The target is the UPF0102 protein Atu0303 from Agrobacterium fabrum.

Target sequence: MAVDGQSNKRRKAERRGHAAEYWAALYLLLKGYRILAIRYRTRLGEIDLIARKKDLIAIIEVKARASGGSAVDAVGFHSQQRIRAAADLWLSRRRDAGRFSLRFDIVAVLPRRLPQHFIDAF

Starting minibinder sequence: MTRILRFTAEGDSEEEALRRLVALANAILAPDDDDGDAFRFIRLRLRRDPDGTWHVTFELERRQ

Every structure and effect described here is a computed prediction, and none rests on a binding measurement.

The first trial mutates binder phenylalanine 58 to tryptophan on the third strand, where Phe58 contacts target Leu26 and Leu30. The mutation is predicted to stabilize the complex, and the variant becomes the incumbent. Trp58 keeps the Leu26 contact. Its larger ring may cover this hydrophobic surface better, although the contacts show no gain.

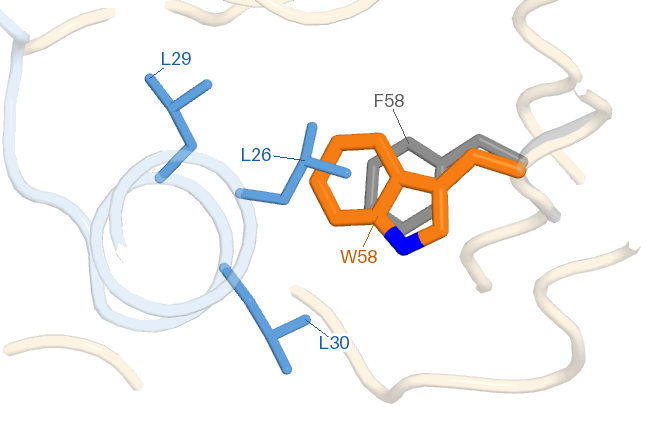
Phenylalanine 58 to tryptophan beside target Leu26, Leu29 and Leu30, with the old side chain gray, the new one orange and target residues blue. Here and below, any dashes link polar atoms that lie close in one sampled model; the text counts only contacts that most of the models share.

Trial 2 combines threonine 2 to serine with leucine 60 to valine. Thr2 has no lasting target contact, while Leu60, on the third strand, meets target Leu30. The pair is predicted to be neutral and is not retained. Val60 still reaches Leu30, as binder Trp58 now does, so a shorter hydrophobic side chain appears sufficient.

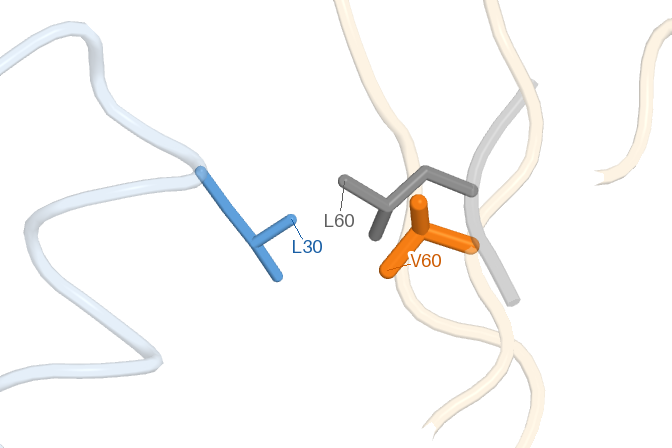
Leucine 60 to valine beside target Leu30.

Trial 3 changes phenylalanine 41 to isoleucine and tryptophan 58 to lysine. Phe41, on the second strand, touches target Leu114, and Trp58 touches target Leu26. By the model, this variant is far less likely to bind, and it cannot be placed reliably on the target. A charge among leucines is a plausible cause, but the mutations are not tested separately.

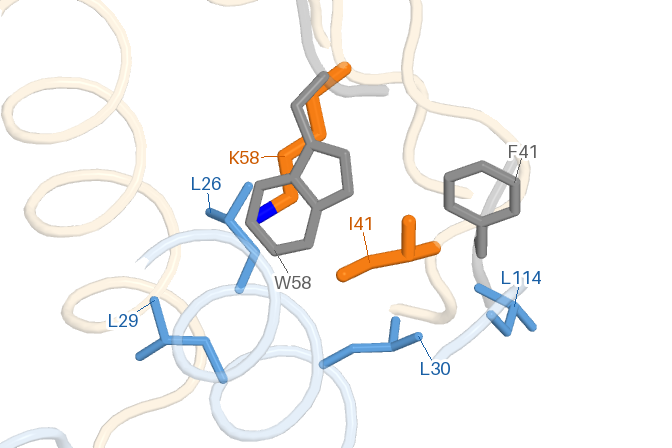
Phenylalanine 41 to isoleucine and tryptophan 58 to lysine, overlaid on the earlier pose with target Leu26, Leu29, Leu30 and Leu114.

Trial 4 pairs phenylalanine 41 to leucine with leucine 60 to valine, at the contacts with target Leu114 and Leu30, respectively. The calculation favors the pair, and both mutations enter the incumbent. Leu41 only grazes those leucines and Val60 retains Leu30. Binder Ala38 and Phe39 gain backbone hydrogen bonds to the Leu30 backbone, and Phe39 also rests against that residue. Smaller side chains may let this segment approach more closely. Trial 2 points toward Leu41 as the cause, without isolating it.

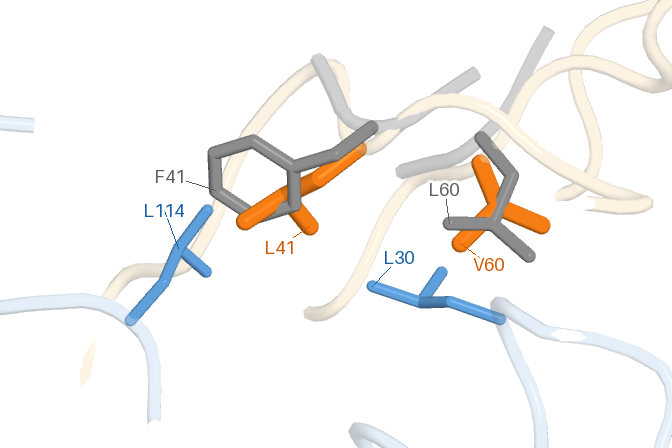
Phenylalanine 41 to leucine and leucine 60 to valine near target Leu30 and Leu114.

In trial 5, the mutation is leucine 18 to methionine, on the first helix, where Leu18 lies against target Tyr22 and Trp23. It is expected to hurt and is discarded. Met18 keeps only Tyr22. Branched leucine probably fits these rings better than flexible methionine does.

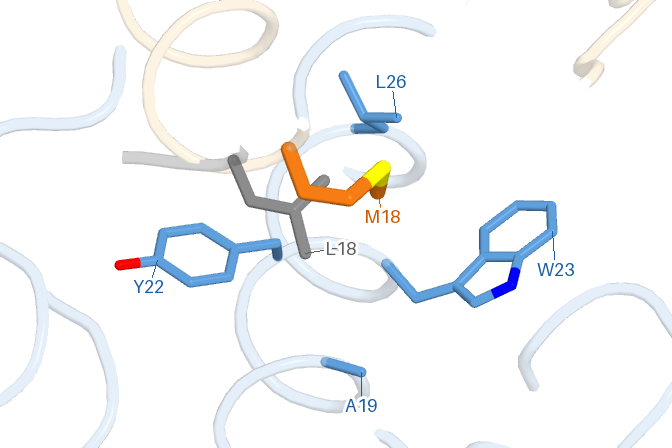
Leucine 18 to methionine with target Ala19, Tyr22, Trp23 and Leu26.

Trial 6 introduces glutamate 15 to histidine and leucine 44 to serine. Helical Glu15 contacts target His18 and Tyr22 and forms a salt bridge with target Arg39, while Leu44, on the second strand, meets target Trp23. The combination is predicted to be deleterious. His15 touches target Arg15, His18, Ala19 and Tyr22 but lacks the salt bridge, and Ser44 scarcely reaches Trp23. Either loss could be responsible.

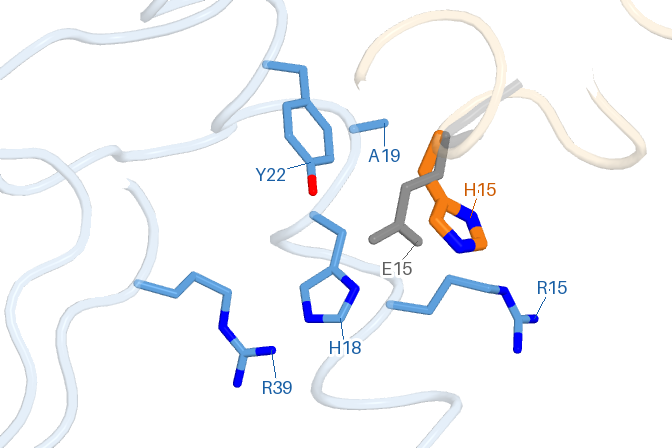
Glutamate 15 to histidine among target Arg15, His18, Ala19, Tyr22 and Arg39.

Trial 7 tests glutamate 15 to lysine alone, reversing the charge that faces target Arg39. The predicted effect is neutral, and the incumbent stands. Lys15 loses the salt bridge but preserves the contacts with target His18 and Tyr22. The bridge therefore seems dispensable, which makes Ser44 the likelier liability in trial 6.

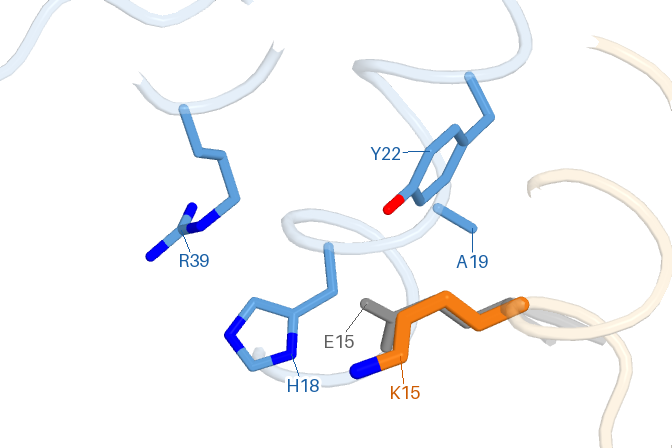
Glutamate 15 to lysine with target His18, Ala19, Tyr22 and Arg39.

Trial 8 mutates leucine 41 to tyrosine, replacing a residue in marginal contact with target Leu30 and Leu114. The calculation disfavors it. Tyr41 settles against Leu114, but binder Ala38 and Phe39 lose their backbone hydrogen bonds to Leu30, and Phe39 loses its packing there. These bonds are also absent with Phe41, suggesting that a ring here holds the neighboring backbone away from the target.

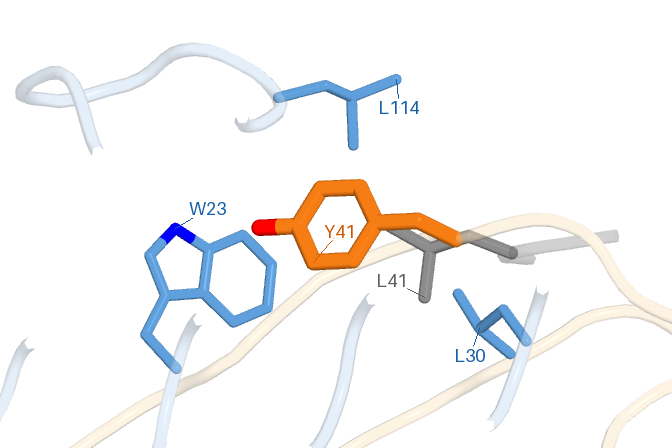
Leucine 41 to tyrosine near target Trp23, Leu30 and Leu114.

Trial 9 combines alanine 25 to glutamine with valine 60 to tyrosine. Ala25, on the first helix, brushes target Leu29, and Val60 contacts target Leu30. Together they are predicted to destabilize the complex severely. Gln25 lightly touches target Leu26 and Leu29, and Tyr60 keeps Leu30, but the backbone bonds from binder residues 38 and 39 disappear. Added bulk at either site may displace that segment.

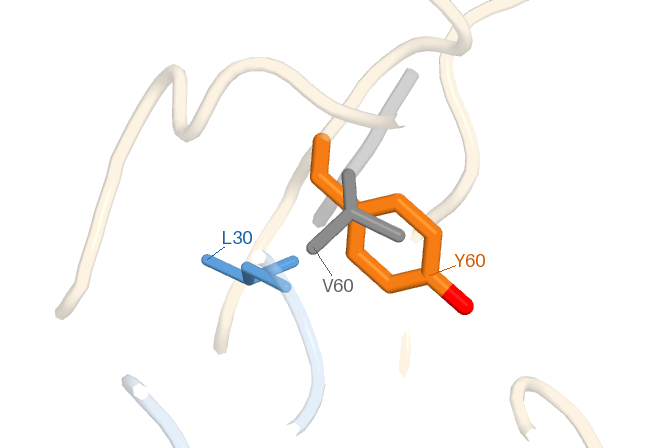
Valine 60 to tyrosine beside target Leu30.

Trial 10 changes aspartate 35 to glutamate in a binder loop, where Asp35 makes glancing contact with target Lys53 and Lys54. The mutation is expected neither to help nor to hurt, and is not kept. Glu35 has no persistent target contact, so this side chain probably contributes little.

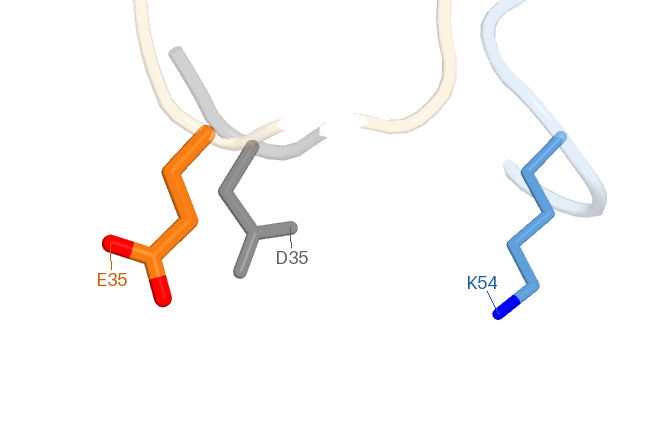
Aspartate 35 to glutamate near target Lys54.

Trial 11 makes the mutations asparagine 26 to glutamine and leucine 29 to tyrosine. Asn26, on the first helix, contacts target Leu29 and Ile35 and hydrogen-bonds to Arg34 and the Ile35 backbone. The backbone of binder Leu29, in the following loop, also bonds to Arg34. The variant is much less likely to bind, by the model. Gln26 retains its predecessor's interactions with Leu29 and Ile35, and Tyr29 skims target Leu29, but neither bonds to Arg34. Disruption of this polar network may explain the result.

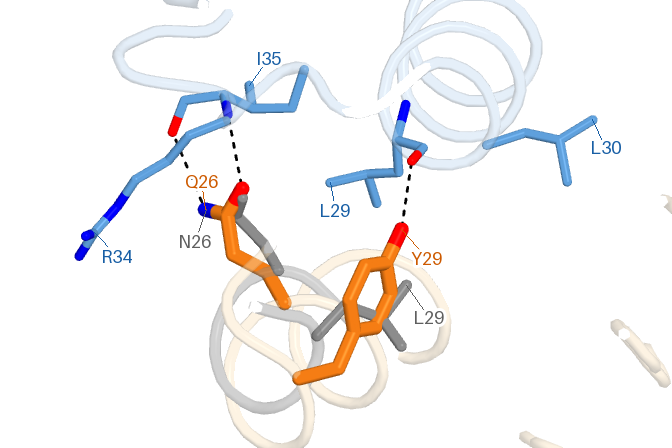
Asparagine 26 to glutamine and leucine 29 to tyrosine with target Leu29, Leu30, Arg34 and Ile35.

Trial 12 pairs asparagine 26 to aspartate with tryptophan 58 to arginine. Asn26 bonds to target Arg34 and Ile35, and Trp58 covers target Leu26 and Leu30. The calculation strongly disfavors the pair and yields no dependable binding arrangement. Aspartate lacks asparagine's side-chain hydrogen-bond donor, and arginine puts a charge on a hydrophobic patch, so either could account for the loss.

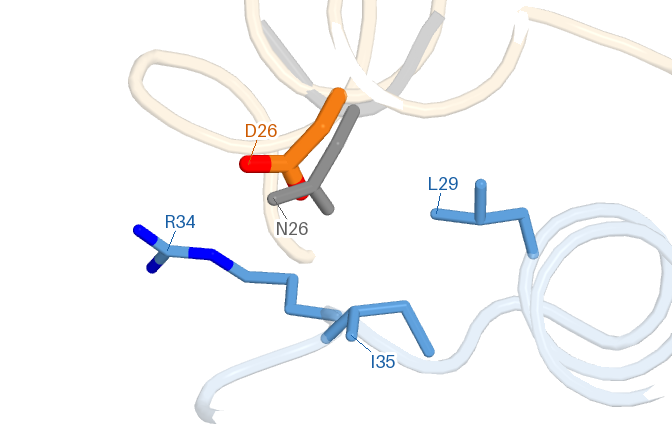
Asparagine 26 to aspartate with target Leu29, Arg34 and Ile35.

In trial 13, the mutation is leucine 21 to glutamine, at a helical position touching target Leu26. It is predicted to destabilize the complex. Gln21 still meets Leu26, but a polar amide is probably a poorer partner for leucine. Binder Ala38 also loses its bond to target Leu30, and new contacts, including those of binder Ala30 with target Arg34, apparently do not compensate.

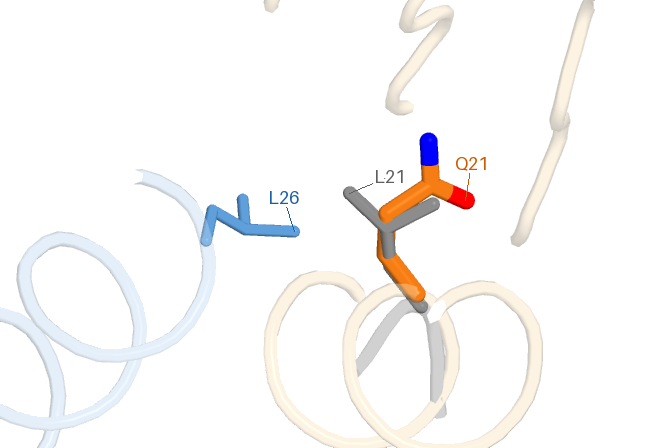
Leucine 21 to glutamine beside target Leu26.

Trial 14 combines leucine 18 to methionine with alanine 25 to aspartate. Leu18 contacts target Tyr22 and Trp23, and Ala25 just reaches target Leu29. The pair is expected to hurt greatly. Met18 here touches both rings and target Leu26, while Asp25 grazes target Leu26 and Leu29. Because Met18 alone costs less, the additional penalty probably comes from placing a carboxylate beside these leucines.

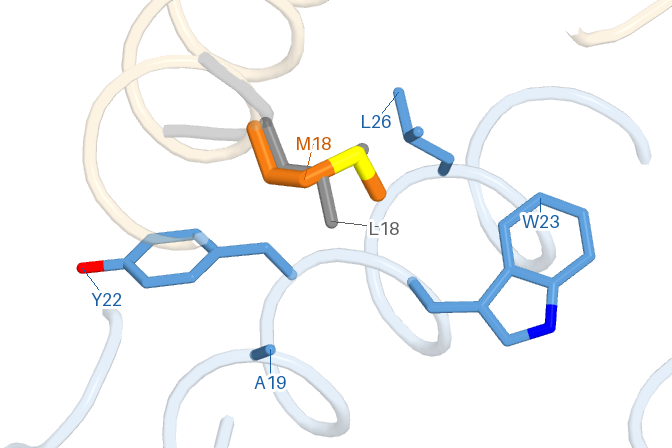
Leucine 18 to methionine with target Ala19, Tyr22, Trp23 and Leu26.

Trial 15 changes arginine 19 to serine and asparagine 26 to tyrosine. Helical Arg19 leans on target Tyr22, while Asn26 engages target Leu29, Arg34 and Ile35. The predicted effect is strongly deleterious. Ser19 still touches Tyr22. Tyr26 contacts Arg34 and Ile35 and bonds to Arg34, but loses Leu29 and the Ile35 backbone bond, and binder Ala38 loses its bond to target Leu30. The ring may be too large for this site, though Ser19 could share the blame.

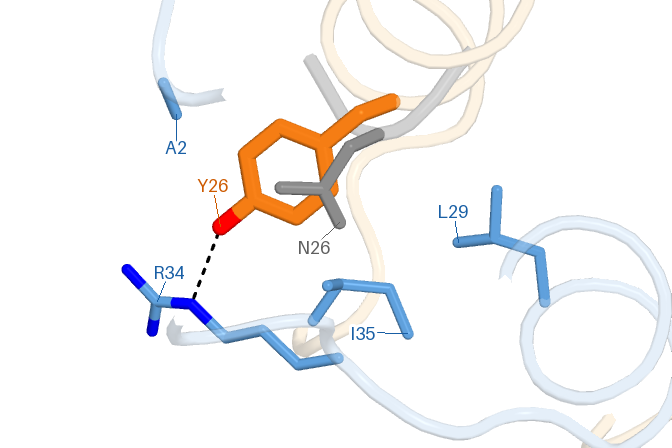
Asparagine 26 to tyrosine with target Ala2, Leu29, Arg34 and Ile35.

Trial 16 introduces alanine 38 to leucine and leucine 41 to tyrosine. Ala38, in a loop, forms a backbone bond with target Leu30, and Leu41 sits at the fringe of target Leu30 and Leu114. This variant is heavily disfavored by the calculation. Tyr41 contacts target Trp23, Leu30 and Leu114, while Leu38 lacks the backbone bond and only brushes Leu30. The penalty exceeds that of Tyr41 alone, suggesting that bulk at position 38 is also unwelcome.

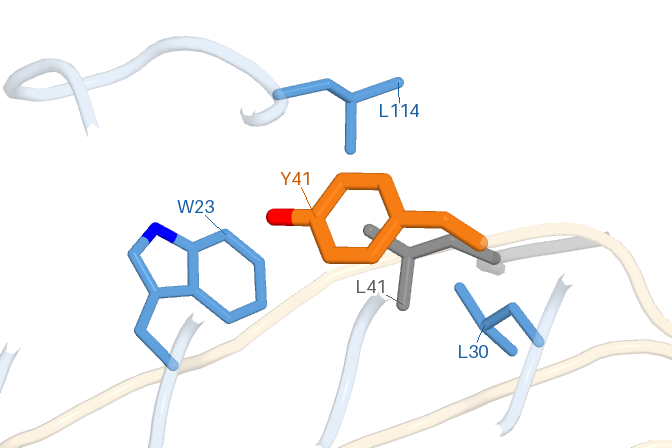
Leucine 41 to tyrosine near target Trp23, Leu30 and Leu114.

Trial 17 pairs phenylalanine 39 to tyrosine with glutamate 61 to glutamine. Phe39, on the second strand, rests against target Leu30 and bonds to its backbone, whereas Glu61, on the third, has no lasting target contact. By the model, the variant is more likely to bind, and it becomes the incumbent. Tyr39 preserves both interactions and Gln61 stays off the interface. These contacts neither explain the gain nor show which mutation supplies it.

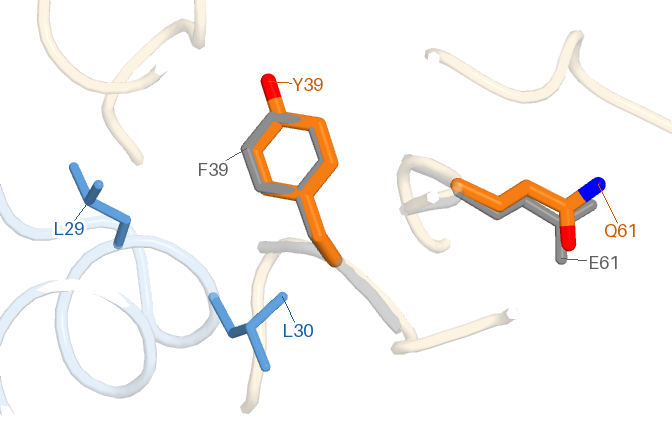
Phenylalanine 39 to tyrosine and glutamate 61 to glutamine, with target Leu29 and Leu30.

This last incumbent is the best design overall, carrying Tyr39, Leu41, Trp58, Val60 and Gln61. It has a confidently modelled interface and is predicted to be far more likely to bind than the starting design.

Final sequence: MTRILRFTAEGDSEEEALRRLVALANAILAPDDDDGDAYRLIRLRLRRDPDGTWHVTWEVQRRQ

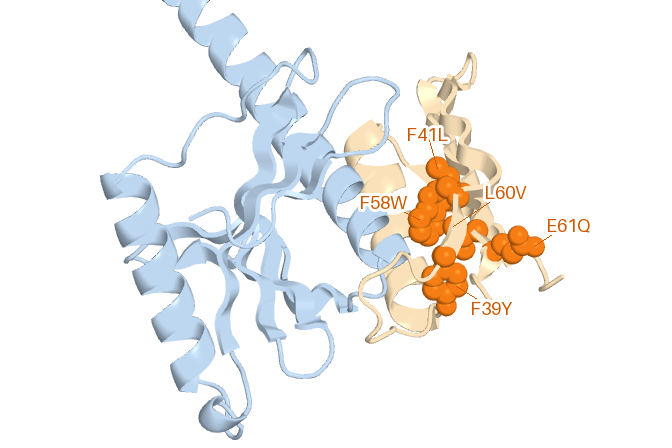
The final complex, with the target pale blue, the binder pale orange and side chains that differ from the start as orange spheres.

The predictions favor a binder that covers the target's hydrophobic helical face, formed by Tyr22, Trp23, Leu26, Leu29 and Leu30. On the binder's helix, leucine is preferred at positions 18 and 21, with Val22, which is never varied, contacting target Tyr22, Ala25 and Leu26. From the strands, Leu44 and Leu46 meet target Trp23, Trp58 spans Leu26 and Leu30, and Tyr39 and Val60 adjoin Leu30.

The favored polar contacts are largely to target backbone: binder Asn26 bonds to Ile35, and binder residues 38 and 39 bond to Leu30. Keeping side chains modest nearby, with alanine at 25 and 38 and leucine at 41, appears to suit this close fit. The salt bridge from position 15 and the choice of acid at 35 seem to matter little.

The calculations argue against methionine at 18, glutamine at 21, aspartate at 25 and tyrosine at 41, even where a substitution adds contacts. On the weaker evidence of paired mutations, they also discourage replacing Asn26, enlarging Ala38, or placing serine at 44, a positive charge at 58 or tyrosine at 60.